# Side-chain substitutions in a nanobody against a Methylophilus DUF2796 protein

This site on the DUF2796 domain-containing protein from Methylophilus posed a mixed chemical problem. Its loops, strands and a stretch of helix put aliphatic and aromatic side chains beside charges and exposed backbone, so a binder had to cover greasy surface without stranding polar groups. All structures and binding effects described here were computed, and none was measured.

Target sequence: MRVRFSLFLVLLSVIHPHCHAHESQQALVRLVETDDSLCLAHGGKMVSLQLTEAAMSVDQSPVEVWIDRWFMQVQTADHTRHVLTPEVPETELGCSHSIAGPQHWTLGTIKRLPVAGAPYRKD

Starting nanobody: EVQLVESGGGLVQPGRSLTLSCAASGSISSSDADGWYRQAPGKQRELVAAILSGITTYADSVKGRFTISRDNAKNSIYLQMNSLRPEDTALYYCMREAYKNGWRYYWGQGTQVTVSS

This is the structural model for those sequences.
């Protein structure tokens, strides 16, 4: 896409109510499922944590996400830290179905970190 | 890298018991899942029992007869098999599902269990 334009002026003739209630930290990342041959062997899919396109287009700062893992609807002790950047915008969490049963992940705290691109000269 | 080594298989008469052991090497997380699979000649490998965070699951054909347990201090997984039947004859494999640079599955080489008169 690219230069094309356009001008999509397209057709802004349709007015939709905006849902602006979601200026939340969850708008920075999402959980996605994709096919994976190992996961499919146990009836599941690979679950990954991704930066959203909006997060990458507005700010280049890293995004820190804490994730909890749940097994058969019970919270496990896994509470893991993930840092996503435009250069590494995705990380795999694991299969949605363990050999012992279904599992899922929930998003905990999400925040932008200070930009590392500027040299750190002081404290 | 995880390596799994099974032991405890053998030839037994119907109705008898065996305990299978699986020694794991390498780092262990309490969040890893472990399982016992079996494969009889000409059949697909099937899950027998699995354990994660103290929660156990069993194939219907072994419920009430087999018990899986895990000793984190010894990094070992056990399968107690009671009231063995000829249809339990199979090569039994230990397996670990662990996250180390992505989710990984580690298999042992298997131990043979033969239940015959």
């Amino acid at each position: 896409m690219r230069v094309r334009f356009s001008l999509f002026l397209v057709l802004l003739s349709v007015i939709h109510p905006h849902c602006h209630a979601h200026e939340s930290q969850q708008a920075l990342v999402r959980l996605v499922e994709t096919d994976d041959s190992l996961c499919l062997a146990h009836g599941g899919k690979m679950v990954s944590l991704q930066l959203t396109e909006a997060a990458m287009s507005v700010d280049q700062s890293p995004v820190e996400v804490w994730i909890d893992r749940w097994f058969m609807q019970v919270q496990t002790a896994d509470h893991t830290r993930h840092v996503l950047t435009p250069e590494v915008p995705e990380t795999e969490l694991g299969c949605s179905h363990s050999i012992a049963g279904p599992q899922h992940w929930t998003l905990g705290t999400i925040k932008r970190l200070p930009v590392a691109g500027a040299p750190y000269r002081k404290d | 890298e995880v390596q799994l080594v099974e032991s405890g298989g053998g030839l037994v008469q119907p109705g008898r018991s065996l305990t299978l052991s699986c020694a794991a090497s390498g780092s262990i997380s309490s969040s890893d899942a472990d399982g016992w699979y079996r494969q009889a000649p000409g059949k697909q490998r099937e899950l027998v029992a699995a354990i994660l965070s103290g929660i156990t699951t069993y194939a219907d054909s072994v419920k009430g007869r087999f018990t899986i347990s895990r000793d984190n201090a010894k990094n070992s997984i056990y399968l107690q098999m009671n009231s063995l039947r000829p249809e339990d004859t199979a090569l039994y494999y230990c397996m670990r599902e662990a996250y180390k640079n992505g989710w990984r599955y580690y298999w042992g080489q298997g131990t043979q269990v033969t239940v015959s008169s």

Numbering runs sequentially along each chain and follows no antibody scheme. Each mutant was compared with the parent, the best design up to that point.

## Ser31His and Glu97Met

Computed binding went down with Ser31His in CDR1 and Glu97Met in CDR3. In the parent, Ser31 hydrogen-bonded to target Arg69 and Asp78, and Glu97 to target Ser98 and the Ile99 backbone. The mutant could not be placed reliably. Methionine cannot replace a carboxylate's hydrogen bonds, although either substitution could have been responsible.

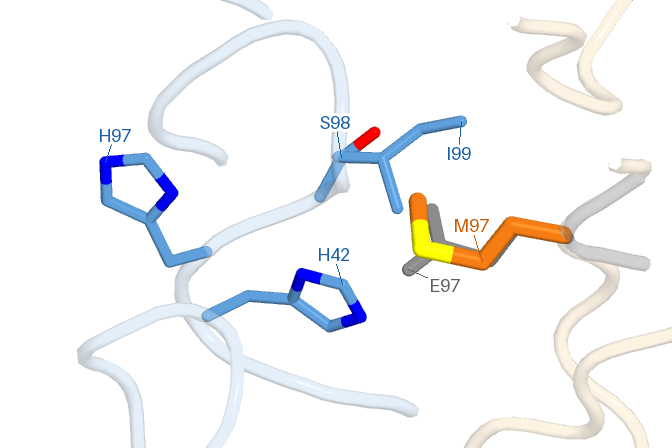
Glu97Met overlaid on the parent's pose, with the old side chain gray, the new one orange, and target His42, His97, Ser98 and Ile99 blue. In every panel, a dashed line is a polar contact in that particular model; the text counts only contacts that most of the models share.

## Ala50Val and Thr57Met

The CDR2 pair Ala50Val and Thr57Met came out behind in the prediction. Binder Ala50 had sat against target Ile99 and Ala100, while Thr57 only grazed the latter. No dependable complex emerged. Valine may have crowded a snug contact, but its effect was not separated from methionine's.

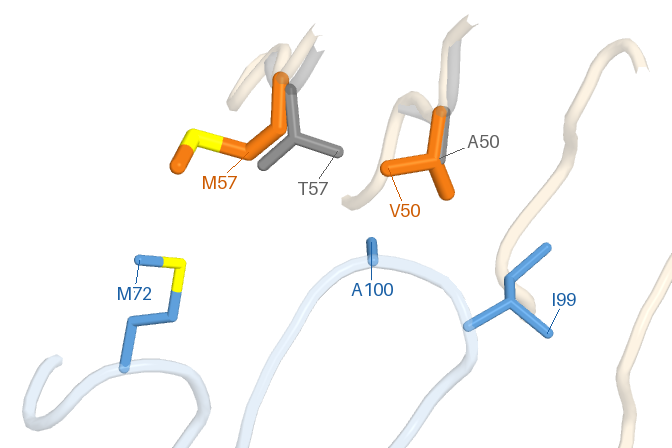
Ala50Val and Thr57Met superimposed on the parent's pose, near target Met72, Ile99 and Ala100.

## Leu52Trp and Met95Tyr

Leu52Trp in CDR2 with Met95Tyr in CDR3 left predicted affinity about level. Tryptophan kept leucine's contact with target Phe71 and added Thr76; tyrosine kept methionine's with target Ile99 and added Leu38 and His42. Elsewhere, binder Trp103 reached target Leu38, but binder Ile55 left Phe71. The wider coverage brought no net benefit, and the parent stayed.

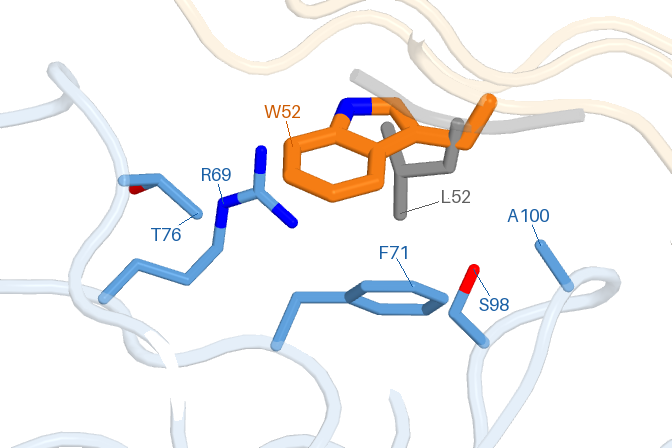
Leu52Trp among target Arg69, Phe71 and Thr76.

## Glu97Leu

Glu97Leu alone was predicted to diminish binding, and its binding mode was uncertain. Leucine's side chain cannot accept the hydrogen bonds that glutamate took from target Ser98 and the Ile99 backbone. Together with the earlier methionine mutant, this suggested that the target loop needed a polar partner.

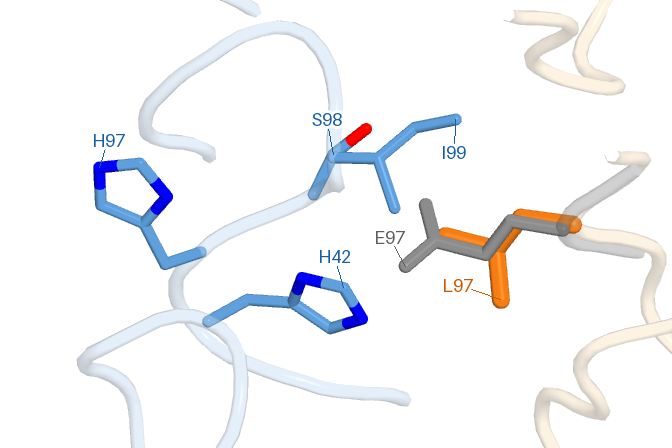
Glu97Leu laid over the parent's pose, beside target Ser98 and Ile99.

## Ala33Tyr and Tyr105Trp

Combining Ala33Tyr in CDR1 with Tyr105Trp in CDR3 gave a predicted loss. The alanine had rested on target Ile99, and the original tyrosine on Leu38 in the target's helix. Both replacements added bulk, so crowding was plausible, but without a trustworthy structure neither could be singled out.

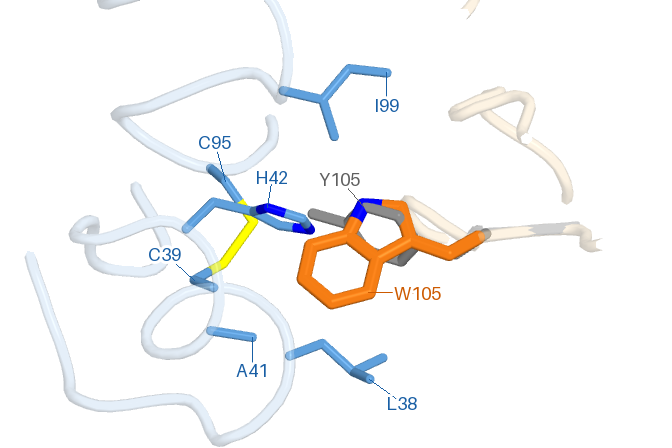
Tyr105Trp overlaid on the parent's pose, near target Leu38, Ala41 and His42.

## Leu52Val

Predicted affinity was lower for Leu52Val. Leucine had lain against the ring of target Phe71, whereas the mutant found no convincing orientation. Shorter and branched nearer the backbone, valine may have been unable to reproduce that fit.

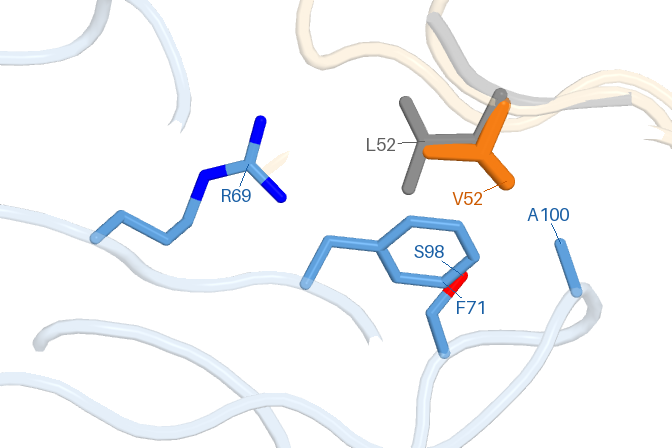
Leu52Val set on the parent's pose, with target Arg69 and Phe71.

## Tyr99Phe

Tyr99Phe in CDR3 produced a large predicted gain and became the parent. Tyrosine had merely brushed target Leu93, but phenylalanine settled against target Arg69, Gln103 and Trp105. Binder Trp103 also picked up target Leu38. Removing the hydroxyl probably let the ring sit where a polar group would have been costly to bury.

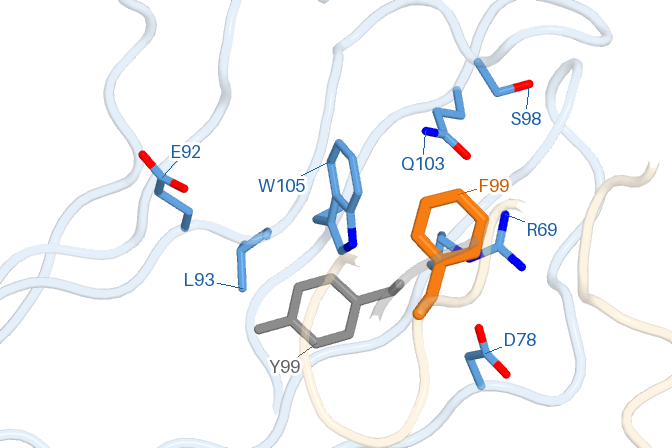
Tyr99Phe with target Arg69, Leu93, Gln103 and Trp105.

## Asp34Glu and Lys100Tyr

With Asp34Glu in CDR1 and Lys100Tyr in CDR3, computed binding went down sharply. Both original residues were peripheral, the aspartate skimming target Ile99 and the lysine target Asp78 and Thr80. Losing a positive charge near that target aspartate may have mattered, but the mutant's placement was unresolved, and such light contacts did not explain so large a drop.

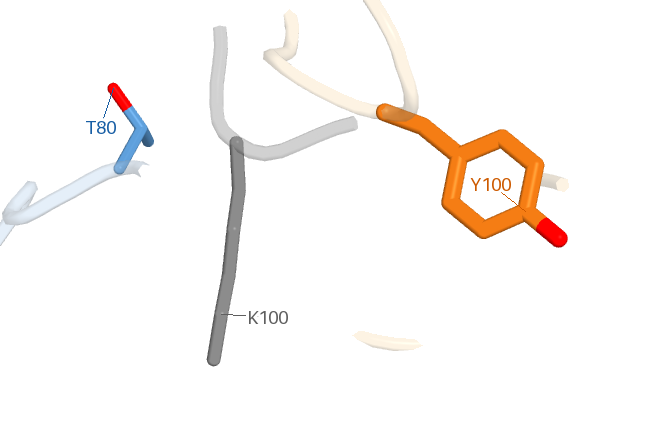
Lys100Tyr superimposed on the parent's pose, beside target Thr80.

## Asp34Tyr

Asp34Tyr made no appreciable difference to predicted binding, so the parent was retained. Like aspartate, tyrosine made only glancing contact with target Ile99. Exchanging a charge for a ring evidently added little packing here.

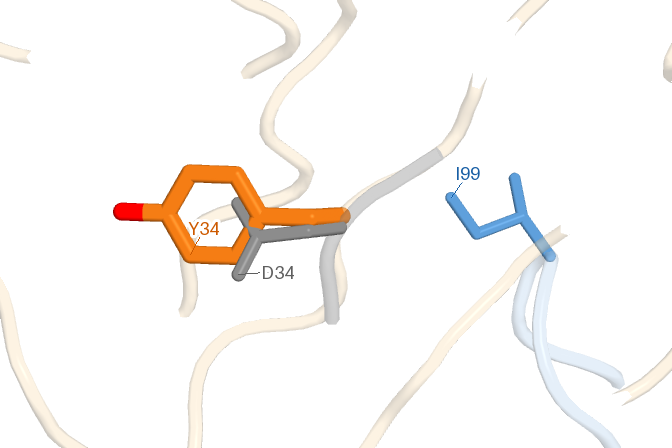
Asp34Tyr next to target Ile99.

## Leu52Pro

Leu52Pro came out far behind in the prediction, with no well-defined complex. Proline lacks the reach that brought leucine to target Phe71. It also restricts the backbone and removes an amide hydrogen, which could have distorted CDR2.

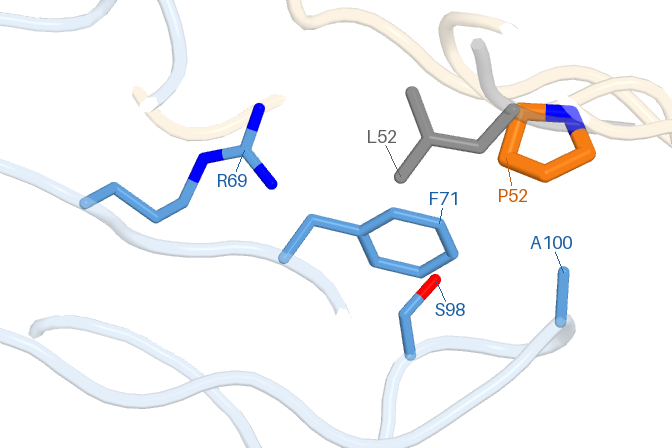
Leu52Pro with target Arg69, Phe71, Ser98 and Ala100.

## Trp103Ser

Trp103Ser in CDR3 was predicted to boost binding and was carried forward. Tryptophan had spread across target Leu38, Met46, Leu93, Gly94 and Cys95. Serine touched only Cys95, but hydrogen-bonded to its backbone. Meanwhile, binder Gly102 formed a main-chain hydrogen bond with target Glu92, and binder Phe99 gained contact with target Ser98. The smaller residue apparently let CDR3 pair with the target strand, which outweighed the lost hydrophobic surface.

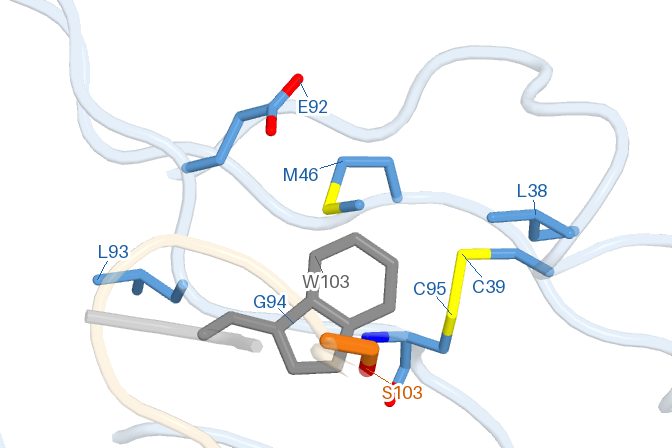
Trp103Ser alongside target Leu38, Met46, Glu92 and Cys95.

## Ser53Leu

Computed binding held steady with Ser53Leu in CDR2, leaving the parent unchanged. Serine had no persistent partner, whereas leucine reached target Phe71, and the binder's framework Tyr37 gained a hydrogen bond to target His42. The contacts did not reveal why these additions brought no advantage.

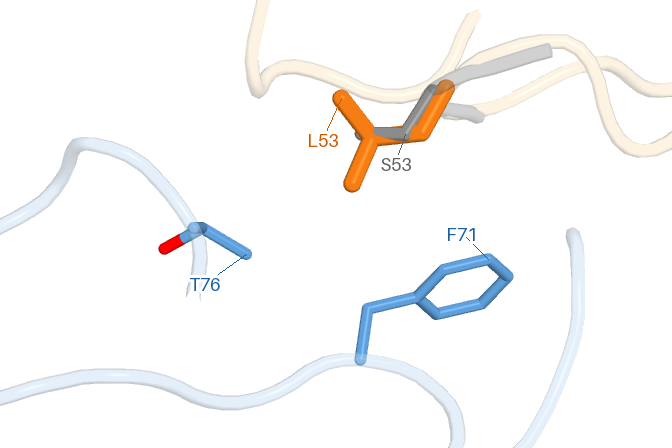
Ser53Leu beside target Phe71 and Thr76.

## Phe99Gly

Phe99Gly caused a large predicted loss. It deleted the ring that had engaged target Arg69, Ser98 and Gln103, and the nanobody could no longer be positioned with confidence. Lost packing and a looser CDR3 were both likely contributors.

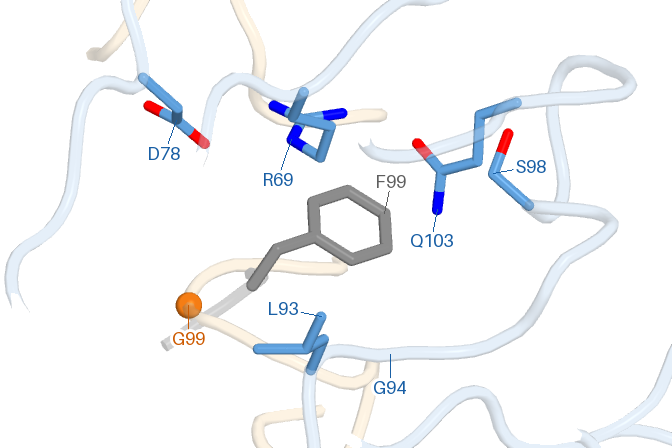
Phe99Gly laid over the parent's pose, with target Arg69, Ser98 and Gln103.

## Asp34Tyr and Ser53Leu

Predicted affinity was higher when Asp34Tyr and Ser53Leu came together, and both entered the parent. Leucine again met target Phe71, tyrosine still only skimmed target Ile99, and binder Ile55 lost touch with target Met72. Each substitution had been neutral alone, though Asp34Tyr was tested on an earlier parent. The credit therefore belonged to the pair, for reasons the contacts left unclear.

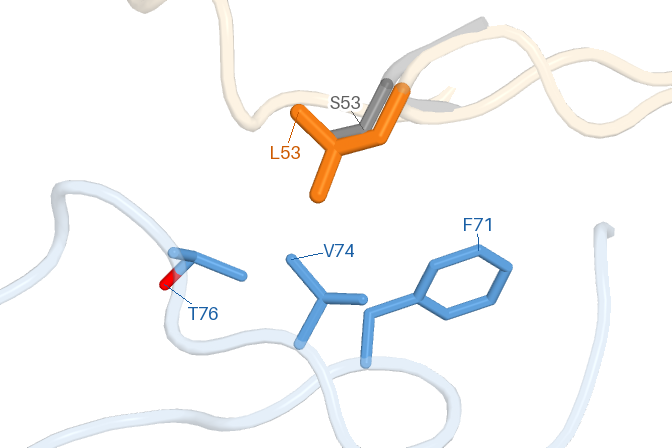
Ser53Leu with target Phe71, Val74 and Thr76.

## Leu52Trp

On its own, Leu52Trp sent computed binding steeply down. The parent's leucine had contacted target Phe71, but the mutant gave no reliable arrangement to inspect. Tryptophan had been tolerated alongside Met95Tyr in the starting design, so context seemed to matter; perhaps the neighbouring binder Leu53 now left too little room.

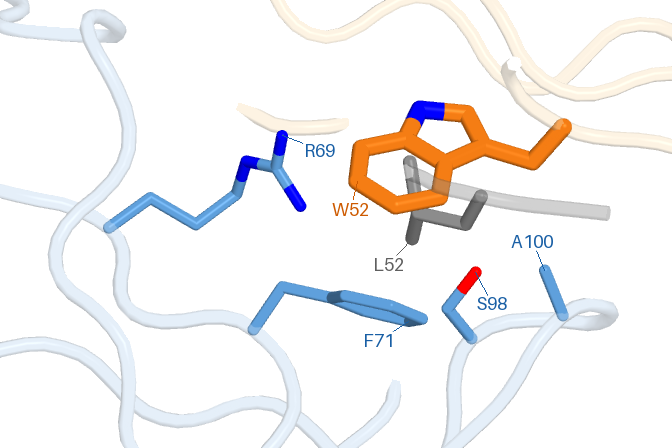
Leu52Trp overlaid on the parent's pose, near target Arg69 and Phe71.

## Leu52Asp and Ser103Trp

The mutant carrying Leu52Asp and Ser103Trp came out behind in the prediction. Aspartate kept contact with target Phe71 and formed a salt bridge to Arg69. Tryptophan recovered its broad footprint, but the hydrogen bonds to the target backbone at Cys95 and Glu92 disappeared. Binder Ser31 switched its hydrogen bond from target Ala77 to Asp78, while binder Leu53 and Ile55 gained target Val74 and Met72, respectively. Losing the strand pairing was a plausible cause, although aspartate may also have paid to shed water.

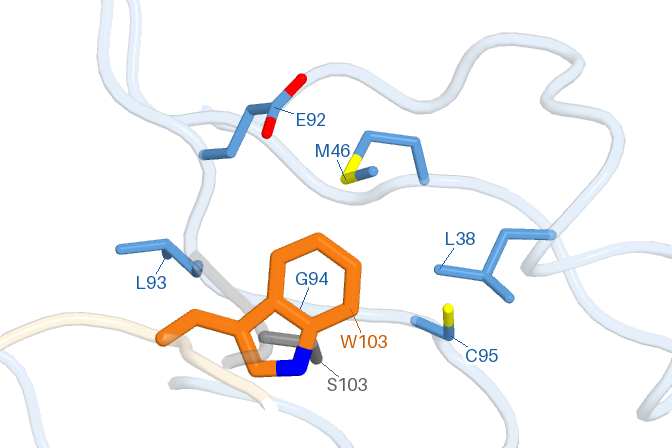
Ser103Trp with the parent laid onto the mutant's pose, beside target Leu38, Met46, Glu92 and Cys95.

## What the target asked of a binder

The best design carried Asp34Tyr, Ser53Leu, Tyr99Phe and Trp103Ser. Its interface was confidently modelled, and its predicted affinity was far higher than the starting nanobody's.

Final sequence: EVQLVESGGGLVQPGRSLTLSCAASGSISSSDAYGWYRQAPGKQRELVAAILLGITTYADSVKGRFTISRDNAKNSIYLQMNSLRPEDTALYYCMREAFKNGSRYYWGQGTQVTVSS

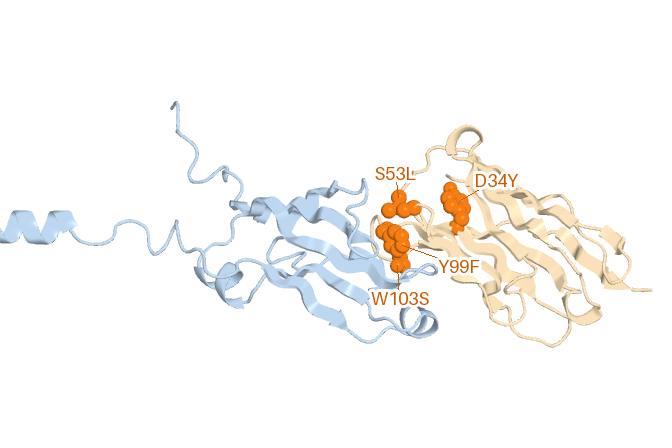
The whole final complex, with the target pale blue, the binder pale orange and side chains that differ from the start as orange spheres.

In CDR3, the predictions favored phenylalanine at 99 against target Arg69 and Gln103, glutamate at 97 to hydrogen-bond with the target Ile99 backbone, and a small serine at 103, which accompanied hydrogen bonding to the target strand. In CDR2, they favored leucine at 52, grouped with Leu53 and Ile55 around target Phe71, with Leu53 helping only alongside binder Tyr34. Binder Ala33, Ala50 and Met95 surrounded target Ile99, while binder Tyr37 and Tyr105 met the helix.

The predictions disfavored hydrophobic replacements for binder Glu97, tyrosine or glycine at 99, tryptophan at 103, and generally any of the tested departures from Leu52. Enlarging the two alanines or changing Lys100 also looked risky, though only in double mutants. Overall, they rewarded well-fitted side chains and hydrogen bonds to the target backbone more than sheer breadth of contact.